# A nanobody against the HNH endonuclease of Turneriella parva

The target, an HNH endonuclease or possibly one domain of it: MFYSLMGSGDSYKFTAKDFYTLLDKQQYRCRLSGRELTPENTDGEHILPLELGGQHQPENICLVVRDVARLKRHLTEQAVVELCYDILKNRGLEFDFNVSKVS

The starting nanobody: EVQLVESGGGQVETGGSLRLSCQASGSDFSSRFMAWFRQRPGKEREFVATISSKDGTTTYGSSVKGRFTISRDNAKSTVYLQMNSLKPEDTAVYYCYALHMFQQSWGQGTQVTVSS

Each chain is numbered sequentially, without antibody conventions. The target site combines a loop region, running from Ile47 to Asn60, with a helix bearing Leu22, Lys25 and Gln26. The nanobody approaches it with its three binding loops, CDR1 to CDR3, and nearby framework. All structures and effects described here come from computer modelling rather than measurement. Each step mutates the current lead, initially the starting nanobody.

## 1. Phe33Trp + Thr57Ser + Thr59Phe

Phe33 in CDR1 rests on target Leu48, Gln55 and Glu59, while both CDR2 threonines touch target Gln55. The predicted effect is negative, and no reliable complex emerges. Larger rings may crowd Gln55, though no single mutation can be blamed.

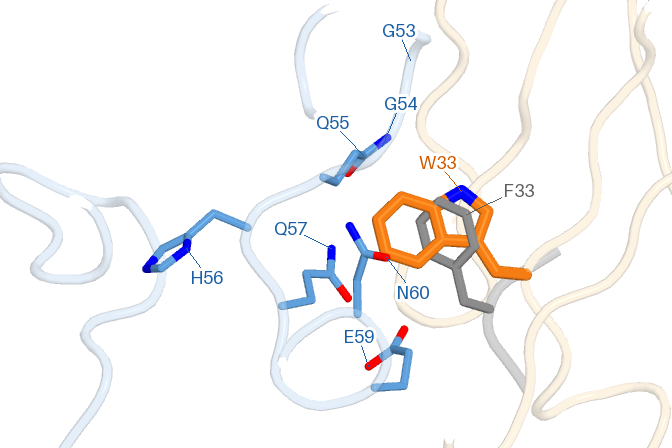
Phe33Trp near target Gln55 and Glu59, with the old side chain gray, the new one orange and target residues blue. These views use one predicted model apiece and draw its polar contacts as dashes; the text goes by what most predictions agree on, which may be fewer bonds.

## 2. Thr50His + Ser52Asn + Thr59Tyr

In CDR2, Thr50 touches target Gly53 and hydrogen-bonds to Gln55; Ser52 and Thr59 lie against target Gln57 and Gln55, respectively. Computed binding goes down, with no dependable pose. All three replacements are larger, suggesting limited room along this loop.

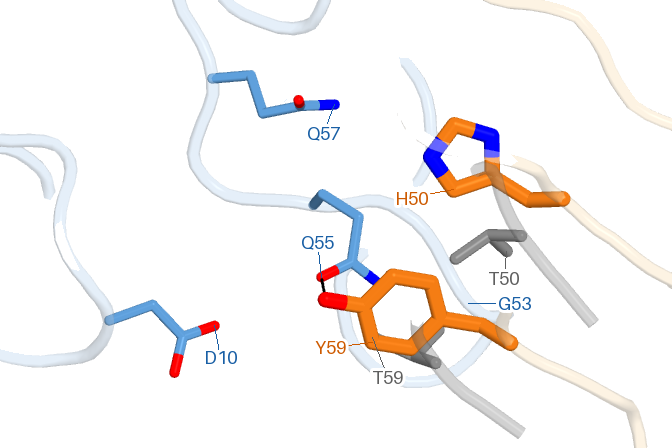
Thr59Tyr and Thr50His near target Gly53, Gln55 and Gln57.

## 3. Thr50Ser + Met101Trp

Thr50 contacts target Gly53 and Gln55, and Met101 in CDR3 leans on target Lys25. The variant is predicted to bind more tightly and becomes the current lead. Ser50 keeps the hydrogen bond to Gln55, Trp101 spreads over target Thr21, Leu22 and Lys25, and nanobody Lys54 reaches target Tyr12. The broad indole plausibly covers the helix better, although its contribution is not isolated.

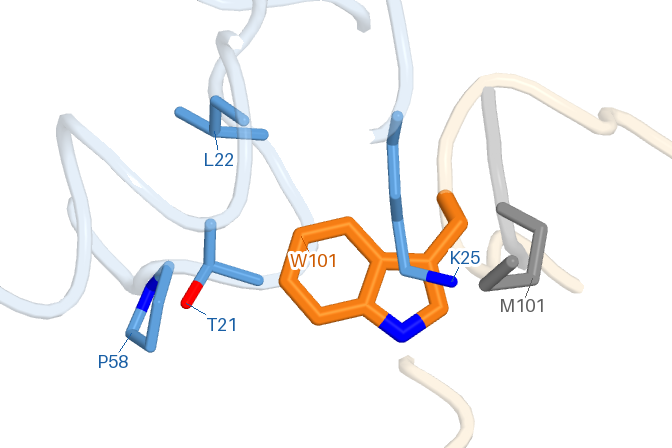
Met101Trp beside target Thr21, Leu22 and Lys25.

## 4. Lys54Arg

Lys54 in CDR2 lies against target Tyr12 and Pro58. Computed binding is essentially unchanged, so the lead stays. Arginine keeps Pro58 and forms a salt bridge with target Asp18 but leaves Tyr12, perhaps an even trade.

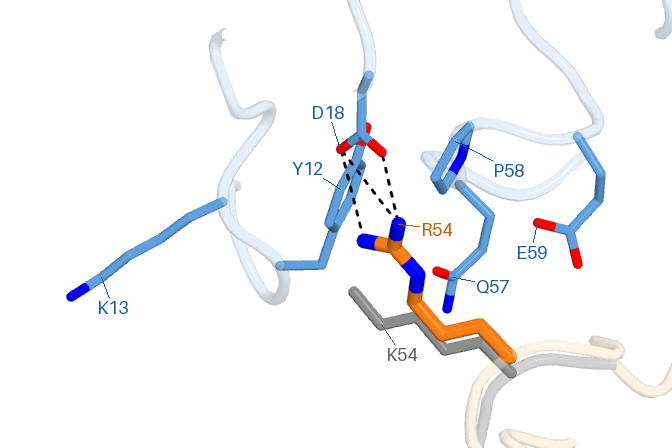
Lys54Arg among target Tyr12, Asp18 and Pro58.

## 5. Ile51Thr

Ile51 in CDR2 only grazes target Gln55. The mutation is disfavored by the calculation. Threonine makes no lasting target contact, and nanobody Thr59 loses its packing on Gln55. Isoleucine may support CDR2 from within, as hydrophobic residues here often do.

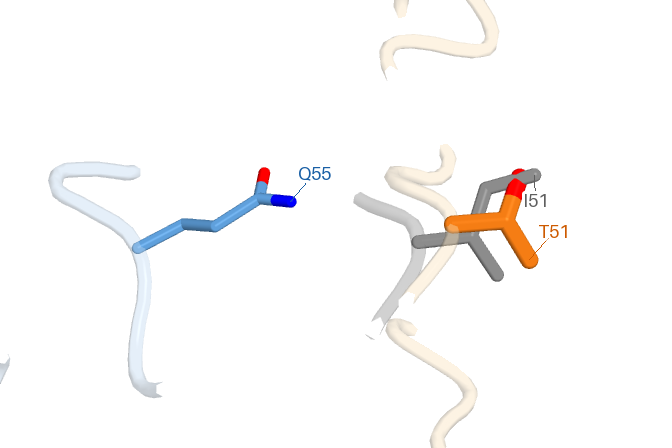
Ile51Thr near target Gln55.

## 6. Gln104Ser

Gln104 in CDR3 packs against target Ile47. Predicted binding is much weaker, and the model finds no convincing arrangement. Serine may be too short to replace that packing in this lead, but without a pose the cause is uncertain.

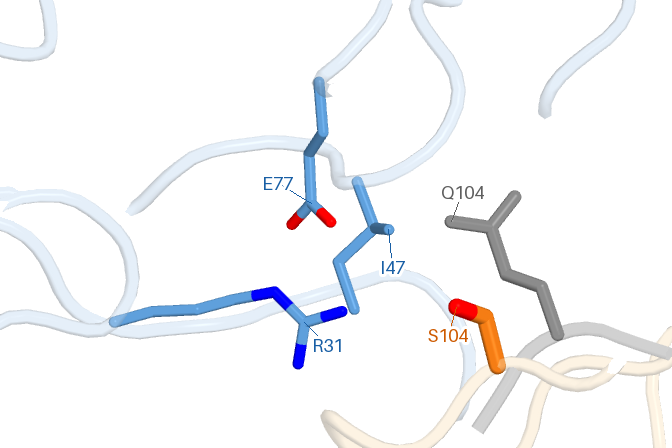
Gln104Ser near target Arg31, Ile47 and Glu77.

## 7. Thr57Ala + Tyr97Asn

Thr57 hydrogen-bonds through its backbone to target Gln55, and Tyr97, at the start of CDR3, covers target Leu48. Computed binding drops sharply, leaving no trustworthy pose. Alanine could keep a backbone bond, so suspicion falls on small, polar asparagine facing leucine, though neither mutation is tested alone.

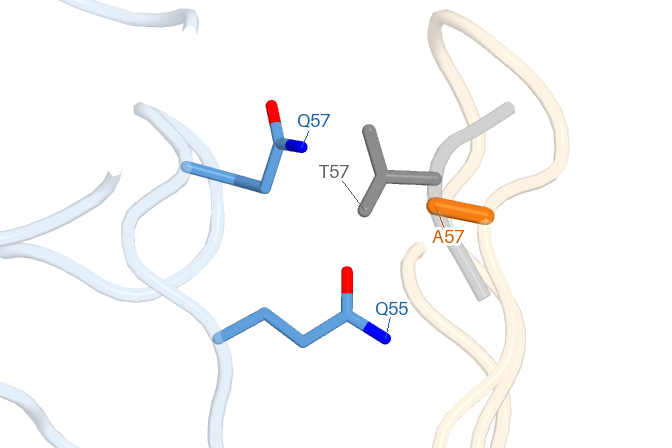
Thr57Ala near target Gln55 and Gln57.

## 8. Leu99Val + Phe102Ser

In CDR3, Leu99 touches target Ile47 and Asn60. Phe102 contacts target Leu22, Lys25, Gln26, Arg31 and Cys62, with a backbone hydrogen bond to Arg31. The pair is strongly disfavored by the calculation, and placement becomes unreliable. Shrinking both side chains may remove too much nonpolar surface at once.

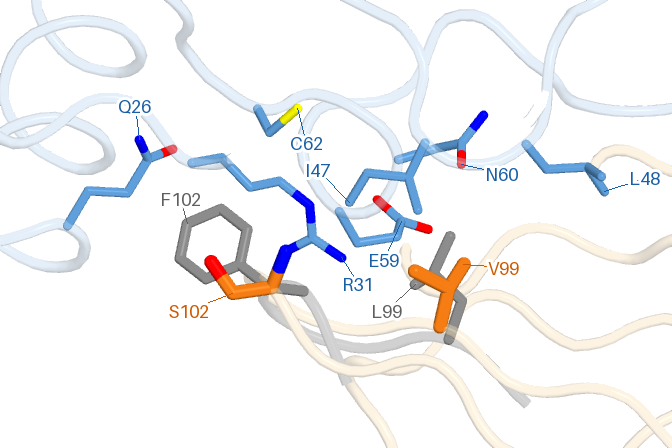
Phe102Ser and Leu99Val near target Gln26, Arg31, Ile47 and Asn60.

## 9. Ser53Arg + Leu99Lys

Ser53 in CDR2 hydrogen-bonds to target Glu59 through both backbone and side chain; Leu99 meets target Ile47 and Asn60. The predicted effect is strongly negative, with no credible complex. Arginine may be too long for serine's place, and lysine would bring charge against hydrophobic Ile47. Either could be responsible.

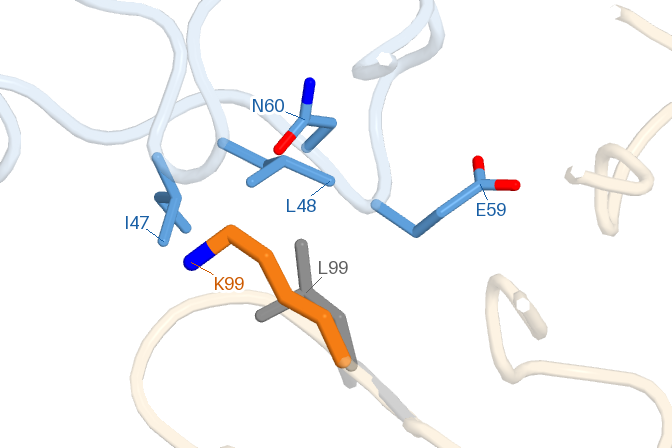
Leu99Lys, laid onto the earlier design's pose, near target Ile47 and Asn60.

## 10. Phe102Pro

Phe102 lies across the target helix and bonds through its backbone to target Arg31. The predicted effect is neutral, and the lead is retained. Proline preserves that bond, while nanobody Trp101 gains target Gln26, Glu59 and the Ile61 backbone. CDR2 loses some contacts with target Gln55, Gln57 and Tyr12. The phenyl ring appears dispensable when tryptophan can compensate.

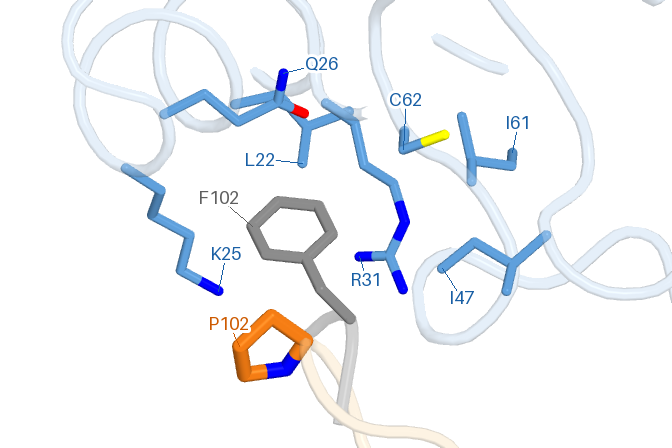
Phe102Pro near target Leu22, Lys25, Gln26 and Arg31.

## 11. Arg32Tyr + Lys54Arg + His100Asn

Arg32 in CDR1 and His100 in CDR3 have no stable target contacts; Lys54 touches target Tyr12 and Pro58. Computed binding goes up, making this the current lead. Arg54 keeps both contacts and hydrogen-bonds to target Gln57. Tyr32 remains off the target, and Asn100 brushes target Glu59.

Nanobody Trp101 exchanges target Thr21 for Gln26, Ile47 and a backbone bond to Arg31, while nanobody Phe37 and Phe102 lose target Leu48 and Leu22, respectively. Since Lys54Arg alone is neutral, the gain probably needs one or both other mutations, perhaps through reshaped loops.

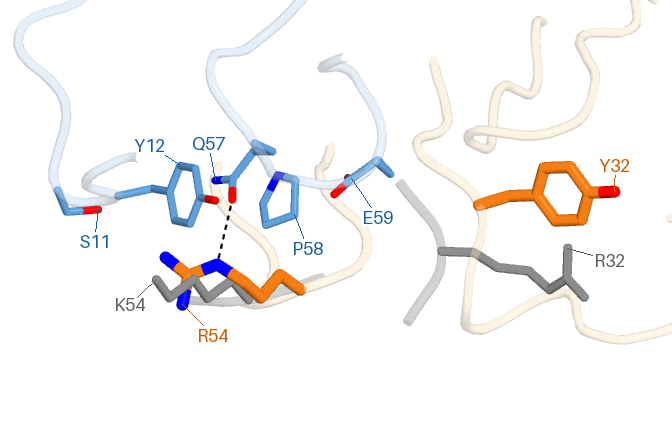
Lys54Arg and Arg32Tyr, shown with target Tyr12, Gln57 and Pro58.

## 12. Phe33Gln

Phe33 sits against target Leu48, Gln55 and Glu59. The variant is predicted to bind more weakly. Glutamine hydrogen-bonds to the target Gly53 backbone, but the ring's packing disappears, as do nanobody Ser53's bonds to Glu59. The new bond and a few contacts gained elsewhere apparently cannot repay those losses.

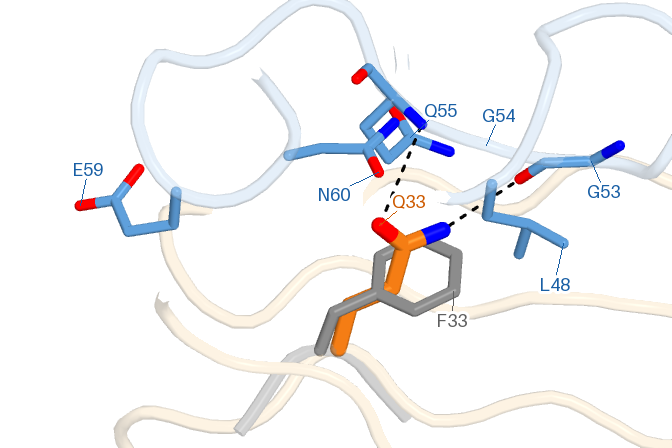
Phe33Gln among target Leu48, Gly53, Gln55 and Glu59.

## 13. Ser50His + Gln104Val

Ser50 hydrogen-bonds to target Gln55, and in this lead Gln104 hydrogen-bonds to target Glu77. Computed binding falls steeply, and no pose is well supported. Histidine may crowd the target loop, as suspected in step 2, while valine's side chain cannot hydrogen-bond to glutamate. Their effects cannot be separated.

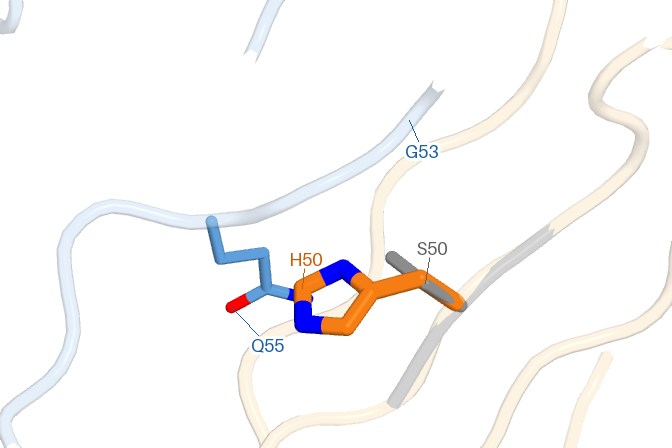
Ser50His, laid onto the earlier design's pose, near target Gly53 and Gln55.

## 14. Ser53His

Ser53 holds target Glu59 with backbone and side-chain hydrogen bonds. The predicted effect is negative. Histidine merely rests against Glu59, and nanobody Arg54 leaves target Tyr12 while forming a salt bridge with Glu59. A small hydroxyl group seems to fit this carboxylate better than a larger side chain.

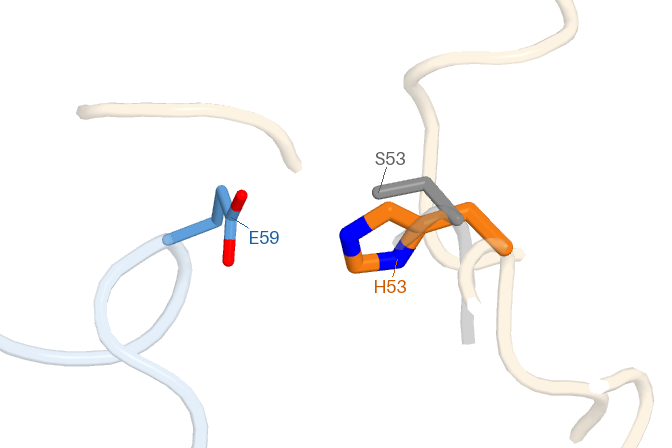
Ser53His beside target Glu59.

## 15. Thr57Leu + Tyr97Met

Thr57 bonds through its backbone to target Gln55, and Tyr97 covers target Leu48. Predicted binding is weaker. Leu57 retains the bond, but Met97 scarcely reaches Leu48, and nanobody Leu99 loses target Ile47. Thinner hydrophobic packing is a plausible cause, consistent with step 7, though again two positions change together.

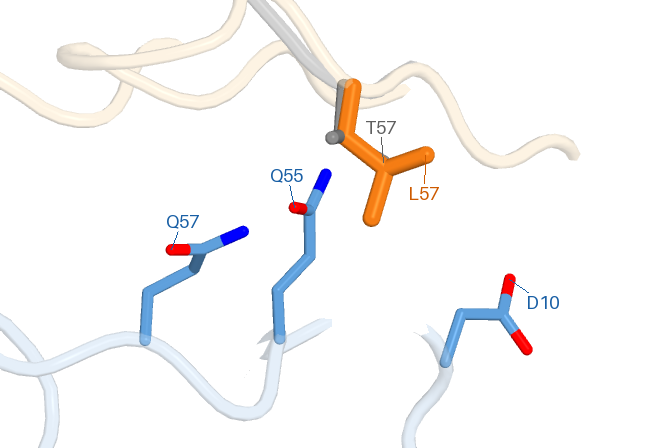
Thr57Leu near target Gln55 and Gln57.

## 16. Gln104Ser

Gln104 now hydrogen-bonds to target Glu77, whereas in step 6 it packed on target Ile47. The mutation is favored by the calculation and carried forward. Serine keeps the Glu77 bond. Nanobody Phe33 moves from target Leu48 to Gly54 and Asn60, and framework Phe37 regains Leu48; nanobody Tyr97 and Trp101 lose Leu48 and Ile47, respectively.

The reversal from step 6 suggests that the mutations of step 11 change this position's job to one a short polar residue can do. The contacts do not fully explain why serine does it better.

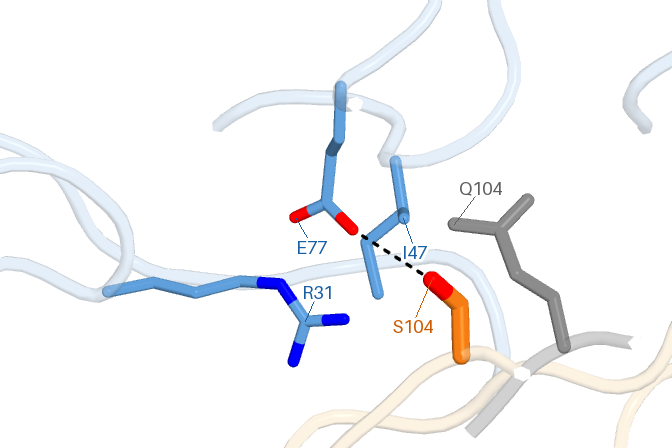
Gln104Ser shown with target Arg31, Ile47 and Glu77.

## What this target wants from a binder

The best design carries Arg32Tyr + Thr50Ser + Lys54Arg + His100Asn + Met101Trp + Gln104Ser: EVQLVESGGGQVETGGSLRLSCQASGSDFSSYFMAWFRQRPGKEREFVASISSRDGTTTYGSSVKGRFTISRDNAKSTVYLQMNSLKPEDTAVYYCYALNWFQSSWGQGTQVTVSS

It is predicted to bind much more tightly than the starting nanobody, with moderate confidence in the modelled interface.

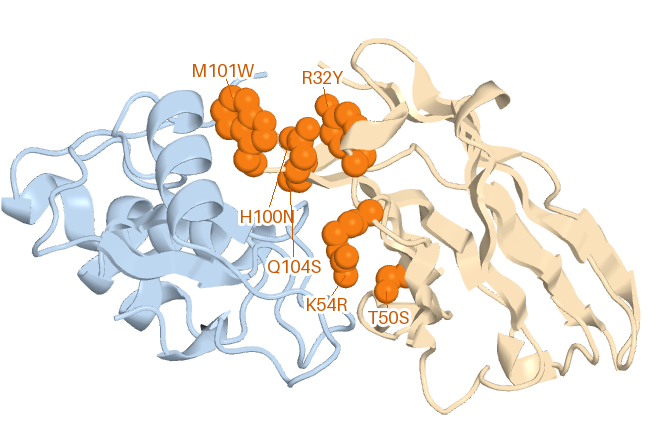
The final complex, with the target pale blue, the nanobody pale orange and side chains that differ from the start as orange spheres.

Along the target loop, the predictions favor compact polar CDR2 residues: Ser50, Ser52, Ser53, Thr57 and Thr59 hydrogen-bond to target Gly53, Gln55, Gln57 and Glu59. Nanobody Ile51 appears to support them, while the long side chain at 54 reaches target Tyr12 and Pro58.

Around these bonds, the favored designs supply nonpolar surface: Phe33 over the target loop, framework Phe37 and Phe47 on target Leu48 and Leu52, Leu99 on target Ile47, and Trp101 across the helix. Nanobody position 102 tolerates proline, and serine at 104 is favored only in the later lead, where that position faces target Glu77.

The predictions discourage glutamine at nanobody position 33, threonine at 51 and histidine at 53. On weaker evidence from combined mutations, they also argue against bulky rings at 50 and 59, replacing Tyr97, and shortening or charging Leu99.